# Reshaping a nanobody against a DUF4279 protein

The starting design is a 116-residue nanobody that sits across the strands of its target, a DUF4279 domain-containing protein from Pseudomonadota.

Target: MGIAEHSVVSFRIFGDGLVPSEVTSILGCEPTHSCAKGDIRVGPKTGNKYVEKTGLWSLAAEDRRPEDIPAQILEILGKFPEDPAVWAILRSRYTMDFFCGVFMGSSNDGLEFSPEVLGALSSRGISLSLDIYDPSED

Starting nanobody: QVQLQESGGGLVQPGGSLRLSCAASGDISNINSVGWYRQSPGKQRELVATIFIEGLIYHVYSVKGRFTISRENAKNAWYLQMNSLKPEDTGVYYCHALDFRRDHSWGQGTQVTVSS

Co-folded model of the target and the binder:
Amino acid sequence: MGIAEHSVVSFRIFGDGLVPSEVTSILGCEPTHSCAKGDIRVGPKTGNKYVEKTGLWSLAAEDRRPEDIPAQILEILGKFPEDPAVWAILRSRYTMDFFCGVFMGSSNDGLEFSPEVLGALSSRGISLSLDIYDPSED
Amino acid sequence: QVQLQESGGGLVQPGGSLRLSCAASGDISNINSVGWYRQSPGKQRELVATIFIEGLIYHVYSVKGRFTISRENAKNAWYLQMNSLKPEDTGVYYCHALDFRRDHSWGQGTQVTVSS
């Protein structure tokens, strides 16, 4: 089974009521990026205000070349509590996924997820989201 | 819904530089990644570079070391610095956004022409 050239993976938590510092405290880990619903950004070209429409807490894994999405998922989960009560709370309040960007190296590359990884996602209520890129230049 | 507007294209000599800009408006809170694509005459639109909301970056091999994707701190404008331009870089450059629901948005494109 062919292996994709490169993978990027981030864990994401979404919610209108999300308070980034509260999620950080619950998970015991600082995010790579976060915002609260209602946060304001000012456009550098227009001066227009942009209001965040939902809260976000996200944490990126170290890139992998070649692809190793399972390792990136386990890297991130290894930073968090395993306590099922924590995940029951998060699942009841938020939508969660692993975003996976896959950069193909050939016309036929495969992905494999072990029962361990799939079980870890399912028990925590975390979706798997794949965005697959063909970077060929022909 | 996200609206994208490119600027900064033009005519430049081989070896020259250009800086493309992409301004986003509308529902920009949903953007997960912004990328640049290009379309040369007679060819399909192809990926050039992508930057993700967490700051992860990918450049295709043919532009690695010459082009740099980046973004403004407020995360509502993105740039493509293009150095050491070659005639094969000629094409229409499109800004692309992917939101958290995997909906795609495209700009109108800006022409880059590299010729003597």

Numbering is sequential along each chain and follows no antibody scheme. The binder's CDR2 loop sets Phe52 against target Val8, Phe99, Phe103 and Tyr133. CDR1 meets target Tyr50, Glu52 and Lys53, while CDR3 reaches target Arg12 and Asp131. All structures and binding outcomes here are computed, not measured.

## Asp27→Gln and Ser29→Asn

Binder Asp27 grazes target Lys53, while Ser29 rests on target Glu52 and Lys53 and hydrogen-bonds to the latter's backbone. Do these swaps leave binding better or worse?

Prediction: Far worse. No reliable pose emerges, and the old contacts do not explain why such mild swaps cost so much.

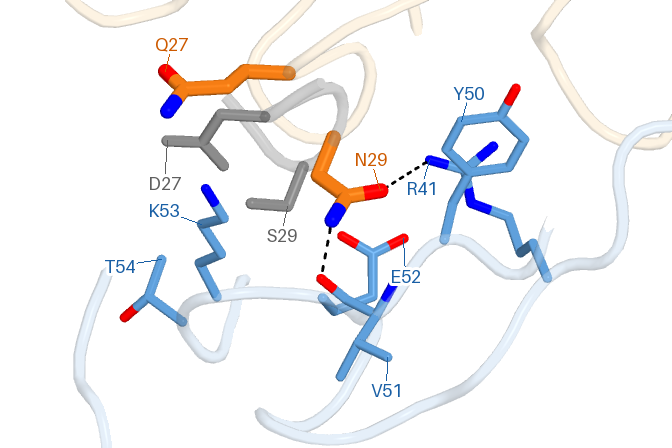
Ser29→Asn and Asp27→Gln, with old side chains gray, new ones orange, and target residues, including Glu52 and Lys53, blue. Only one of the repeated predictions is pictured each time, with dashes for its possible hydrogen bonds; the text counts only contacts that most of the models share.

## Leu56→His, Phe100→Leu and Arg102→Tyr

Binder Leu56 touches target Val8 and Ala60, Phe100 covers target Arg12, Phe14 and Leu56, and Arg102 skims target Ser129 and Leu130. Does this candidate raise binding?

Prediction: It does, becoming the best design so far. His56 keeps the packing and adds a hydrogen bond to target Asp63. Leu100 gives up target Arg12, and Tyr102 lies against target Phe99 and Ser129. The added bond may help, but no swap is tested alone.

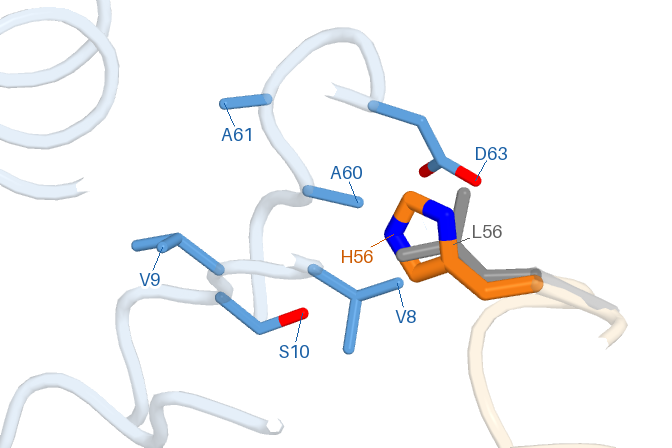
Leu56→His beside target Val8, Ala60 and Asp63.

## Asp27→Tyr, Ile57→Phe and Tyr58→Arg

Binder Asp27 now forms a salt bridge with target Lys53, and Ile57 brushes target His6. Tyr58 hydrogen-bonds to target Glu5 and contacts target His6, Phe103 and Pro135. What do these swaps do to the strength of the complex?

Prediction: They weaken it greatly, leaving no dependable pose. Arginine may suit the ring's largely nonpolar surroundings poorly, though the other swaps could contribute.

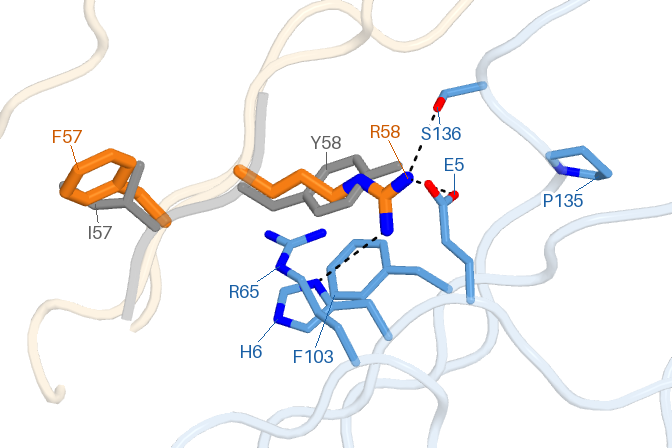
Tyr58→Arg and Ile57→Phe near target Glu5, His6 and Phe103.

## Gly26→Ala, Ser29→Met and Leu98→Val

Binder Gly26 has no steady contact, Ser29 holds target Glu52 and Lys53, and Leu98 just reaches target Asp131. Is binding enhanced in this candidate?

Prediction: No, essentially unaltered, so the swaps are dropped. Met29 stretches along target Tyr50 through Lys53, and binder Asn30 takes over the backbone hydrogen bond. Ala26 makes only faint contacts and Val98 no steady ones, while Asp27 loses its salt bridge. Gains and losses may cancel.

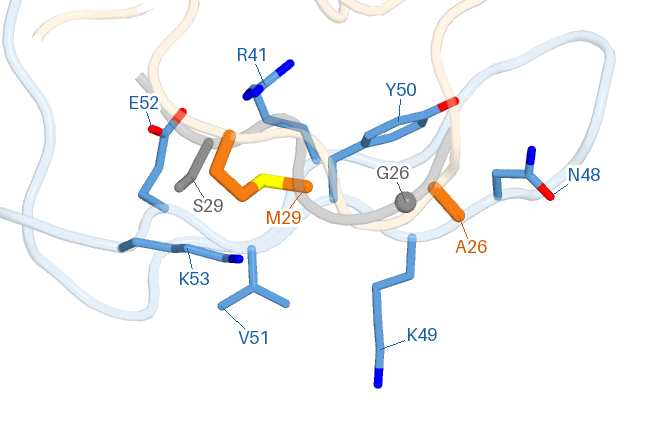
Ser29→Met and Gly26→Ala along target Asn48 through Lys53.

## Asn32→Trp and Tyr102→Arg

Binder Asn32 hydrogen-bonds to target Arg12, and Tyr102 leans on target Phe99 and Ser129. With these swaps, is binding up, down or flat?

Prediction: Up, and both are carried forward. Trp32 spans target Ser10, Arg12, Ser58 and Phe99. The restored Arg102 hydrogen-bonds to target Ser129 and the Leu130 backbone, and forms a salt bridge with target Asp131. Broader packing and charge pairing plausibly outweigh losses elsewhere, such as Leu100's contact with target Phe14.

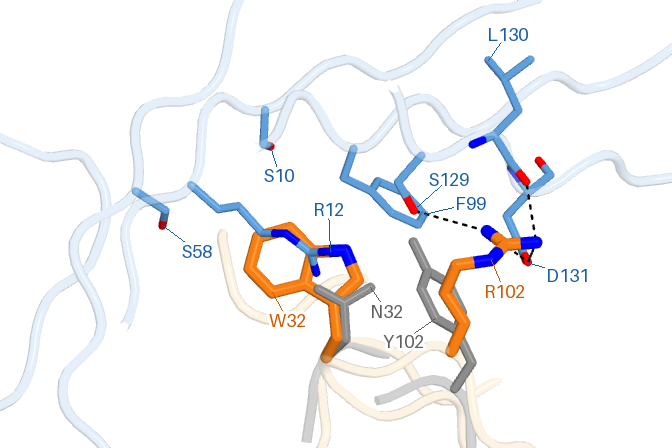
Tyr102→Arg and Asn32→Trp with target Arg12, Phe99 and Asp131.

## Ile57→Thr and Tyr58→Phe

Binder Ile57 lightly touches target His6, and Tyr58 hydrogen-bonds to target Glu5. Does this pair bind better or worse than the best design so far?

Prediction: Neither; binding looks about equal, and the pair is not kept. Thr57 stays peripheral. Phe58 loses target Glu5 but retains target His6, Phe103 and Pro135, suggesting that the ring matters more than the hydroxyl.

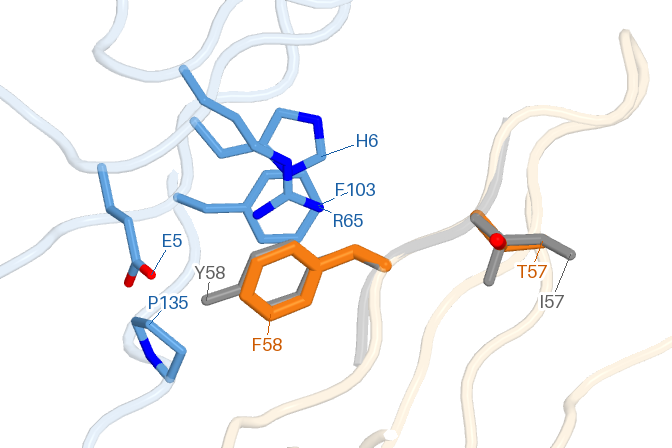
Tyr58→Phe and Ile57→Thr near target Glu5, His6 and Pro135.

## Thr50→Asp, Phe52→Leu and Arg102→Tyr

Binder Thr50 borders target Phe103 and Tyr133, part of the hydrophobic patch under Phe52. Arg102 pairs with target Asp131. Do these swaps raise binding?

Prediction: They don't; they lower it sharply, with no convincing pose. Tyr102 was tolerated earlier, so suspicion falls on losing the ring and placing a charge beside the patch.

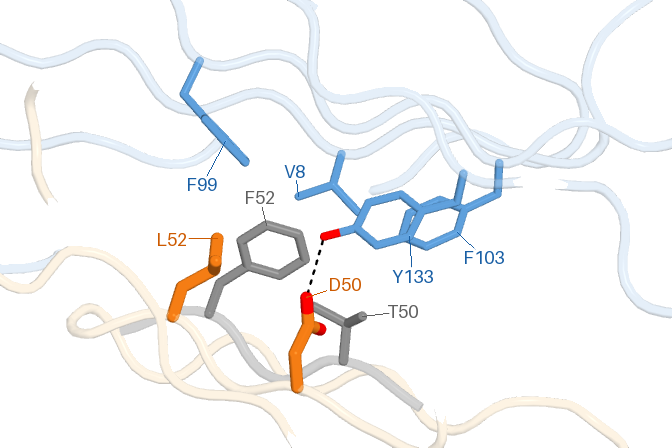
Phe52→Leu and Thr50→Asp facing target Val8, Phe99, Phe103 and Tyr133.

## Ser29→Asn, Phe52→His and Tyr58→Gln

Binder Ser29 bonds to the backbone of target Lys53, while Phe52 and Tyr58 both press on target Phe103. What happens to the strength of the complex?

Prediction: It falls steeply, and the binder's placement becomes uncertain. Making both aromatic positions more polar probably undermines their hydrophobic packing.

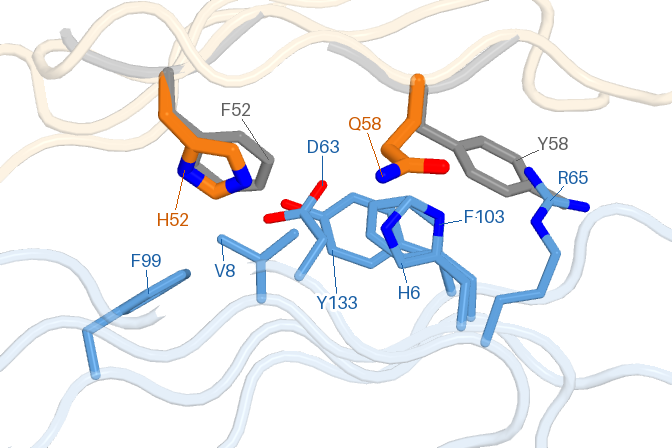
Tyr58→Gln and Phe52→His, overlaid on the earlier pose, near target His6, Phe103 and Tyr133.

## Glu54→Leu, His56→Gly and Tyr58→Asp

Binder Glu54 hydrogen-bonds to target Ser10, Ser58 and the Leu59 backbone. His56 bonds to target Asp63, and Tyr58 to target Glu5. Is binding enhanced by replacing all three?

Prediction: No, severely diminished, without a trustworthy pose. The candidate likely strips CDR2 of hydrogen bonds and packing at once.

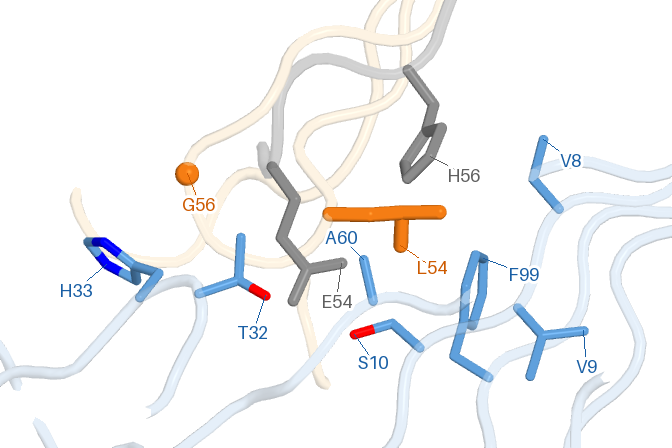
Glu54→Leu and His56→Gly beside target Val8, Ser10 and Ala60.

## Ile53→Pro and Glu54→Val

Binder Ile53 rests against target His33. Besides its hydrogen bonds, Glu54 touches target Thr32 and Ala60. Do these swaps send binding up, down or leave it flat?

Prediction: Far down, with no settled pose. Valine's side chain cannot hydrogen-bond, and proline may distort the loop; either could be responsible.

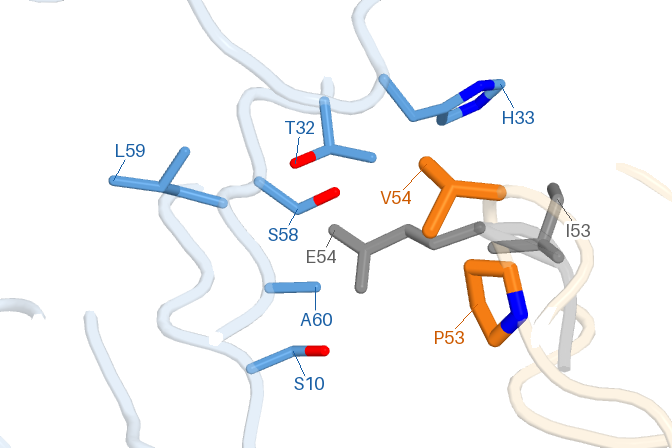
Glu54→Val and Ile53→Pro, overlaid on the earlier pose, near target Ser10, His33 and Ser58.

## Ser29→Asp and Glu54→Leu

Binder Ser29 lies against target Glu52 and Lys53, and Glu54 links target Ser10 and Ser58. Is binding better or worse after these swaps?

Prediction: Much worse, and no clear pose results. Losing Glu54's bonds is again a plausible cause, although target Glu52 might also repel Asp29.

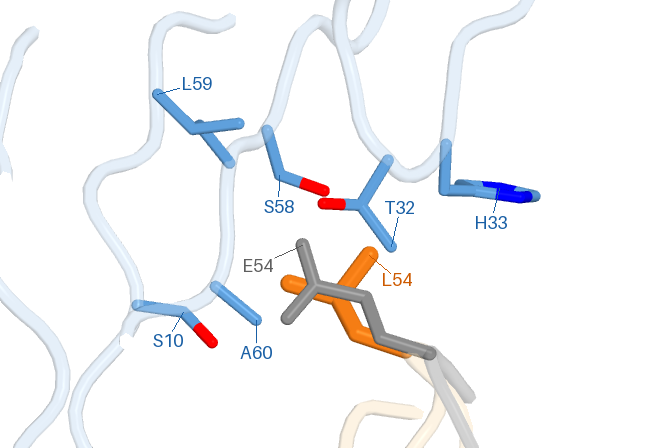
Glu54→Leu, overlaid on the earlier pose, with target Ser10, Ser58 and Leu59.

## Asp27→Glu, Phe52→Ile and Ile53→Glu

Binder Asp27 pairs with target Lys53, Phe52 covers the hydrophobic patch, and Ile53 meets target His33. Does this candidate raise binding?

Prediction: It doesn't; binding drops heavily and the pose is unresolved. Branched isoleucine may be a poor substitute for a flat ring among the target's aromatics, though the new charge at 53 could also hurt.

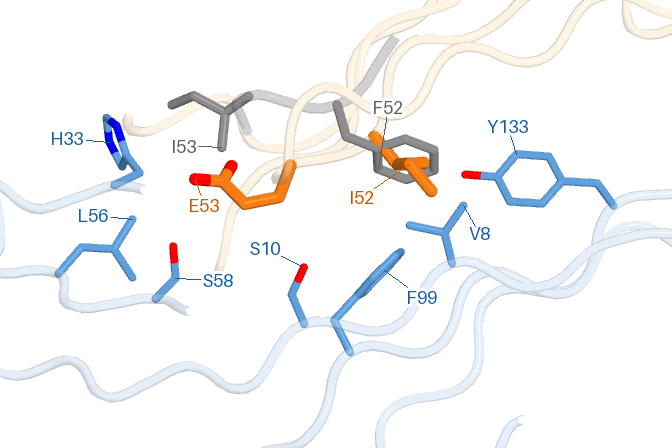
Phe52→Ile and Ile53→Glu, overlaid on the earlier pose, near target His33, Phe99 and Tyr133.

## Trp32→Asn, Glu54→Leu and Arg102→Phe

Binder Trp32 and Glu54 both engage target Ser10 and Ser58, while Arg102 bonds to target Ser129 through Asp131. How do these swaps affect the strength of the complex?

Prediction: They weaken it drastically, leaving no credible pose. Broad packing and two sets of polar contacts presumably vanish together.

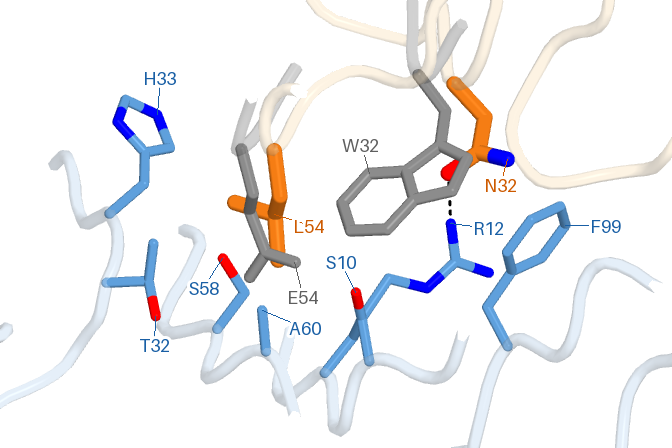
Glu54→Leu and Trp32→Asn beside target Ser10, Arg12 and Ser58.

## Asn30→Asp, Ser33→Thr and Leu98→Tyr

Binder Asn30 grazes target Thr54, Ser33 skims target Tyr133, and Leu98 now sits against target Phe99 and Asp131. Is binding enhanced by these swaps?

Prediction: No, diminished. All three new side chains make only glancing contacts, and binder Tyr58 loses packing against target Glu5 and Pro135. Despite some gains elsewhere, bulky Tyr98 may nudge the binder into a poorer fit.

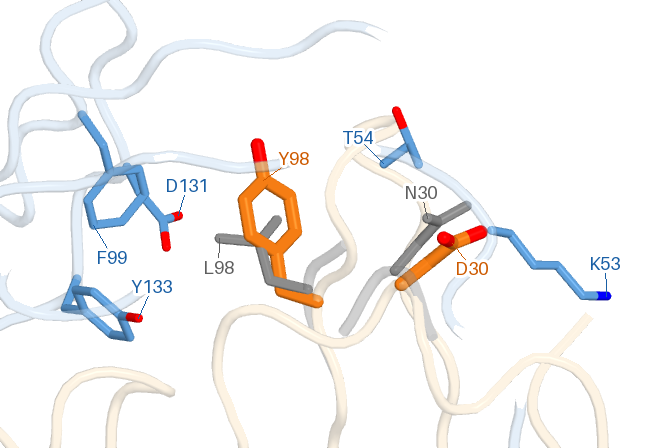
Leu98→Tyr and Asn30→Asp with target Thr54, Phe99 and Asp131.

## Glu54→Lys, Tyr58→Phe and Arg102→Ser

Binder Glu54 bonds to target Ser10 and Ser58, Tyr58 to target Glu5, and Arg102 to target Asp131. Up, down or flat: where does binding go?

Prediction: Sharply down, with no reliable placement. Since Phe58 was tolerated before, the charge reversal at 54 and the shortened side chain at 102 are likelier causes.

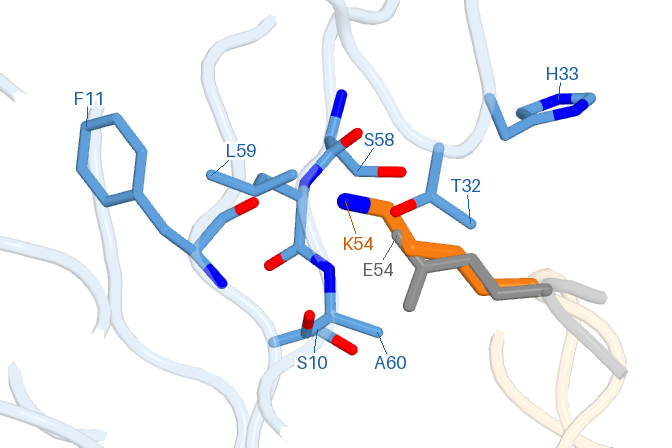
Glu54→Lys, overlaid on the earlier pose, near target Ser10, Ser58 and Leu59.

## Asp27→Phe, Ile53→Ser and Leu100→Pro

Binder Asp27 pairs with target Lys53, and Ile53 touches target His33. Leu100 contacts target Arg12 and Leu56, bonding to the former through its backbone. Does this candidate bind better or worse?

Prediction: Far worse, with no dependable pose. Proline may reshape CDR3, but the likely loss of contacts at 27 and 53 clouds the cause.

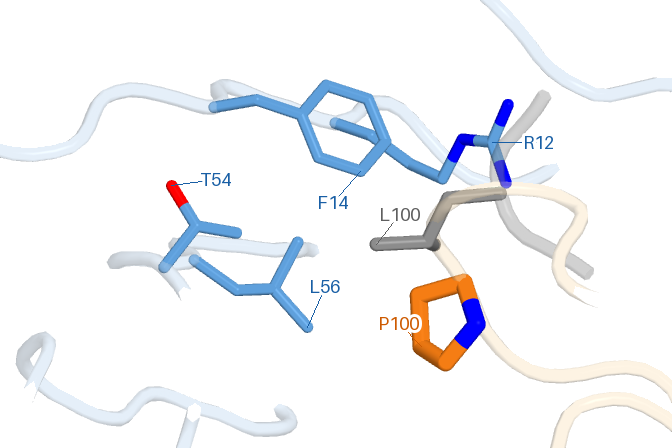
Leu100→Pro beside target Arg12, Phe14 and Leu56.

## Asp27→Glu, Ile57→Thr and Leu98→Ile

Binder Asp27 has its salt bridge to target Lys53, Ile57 brushes target His6, and Leu98 meets target Phe99 and Asp131. Do these swaps raise binding?

Prediction: They do, and all are kept. The new side chains touch the target only lightly, so their contacts do not explain the gain. A small repositioning may help, since binder Ile28 and the Lys75 backbone gain contacts with target Arg41.

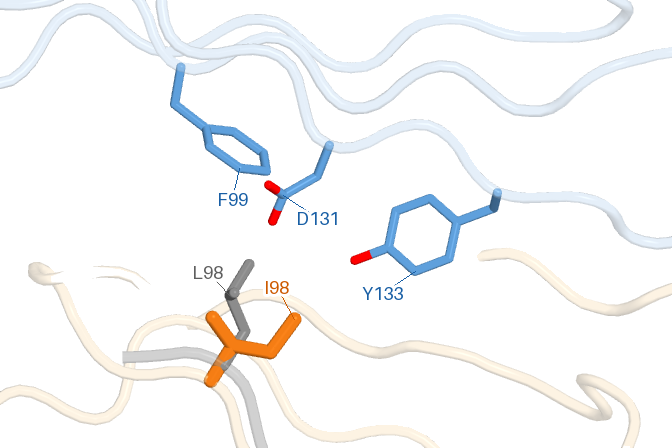
Leu98→Ile near target Phe99, Asp131 and Tyr133.

## The resulting design

The last candidate is the best overall, with a confidently modelled interface and far better predicted binding than the start. It carries Asp27→Glu, Asn32→Trp, Leu56→His, Ile57→Thr, Leu98→Ile and Phe100→Leu, with position 102 back at arginine.

Final nanobody: QVQLQESGGGLVQPGGSLRLSCAASGEISNIWSVGWYRQSPGKQRELVATIFIEGHTYHVYSVKGRFTISRENAKNAWYLQMNSLKPEDTGVYYCHAIDLRRDHSWGQGTQVTVSS

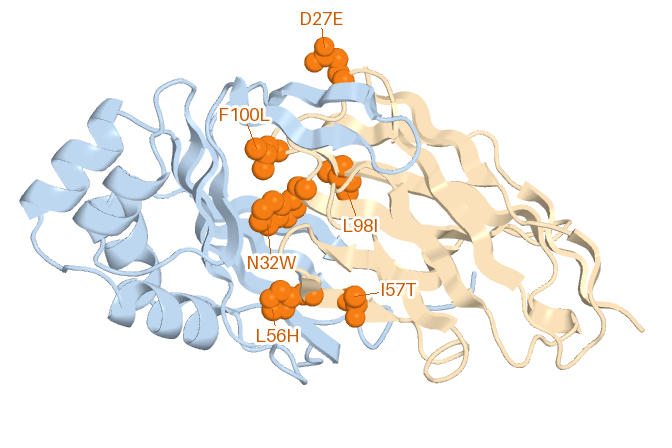
The final complex, with the target pale blue, the binder pale orange, and side chains that differ from the start as orange spheres.

## What this target wants

Because the swaps came in groups, each position's role is inferred. The predictions favor a binder anchored by CDR2: Phe52 on the target's hydrophobic patch, Ile53 against target His33, Glu54 bonding to target Ser10 and Ser58, and tyrosine or phenylalanine at 58. Around that core, they favor a broad tryptophan at 32, a histidine at 56 that reaches target Asp63, and arginine at 102 near target Ser129. Binder positions 27, 57 and 98 can accept modest changes.

The predictions disfavor replacing Phe52, Ile53 or Glu54, or removing the ring at 58, since every candidate that did so fared far worse. Proline in the contacting loops and a bulky ring at 98 also appear only in candidates with weaker predicted binding.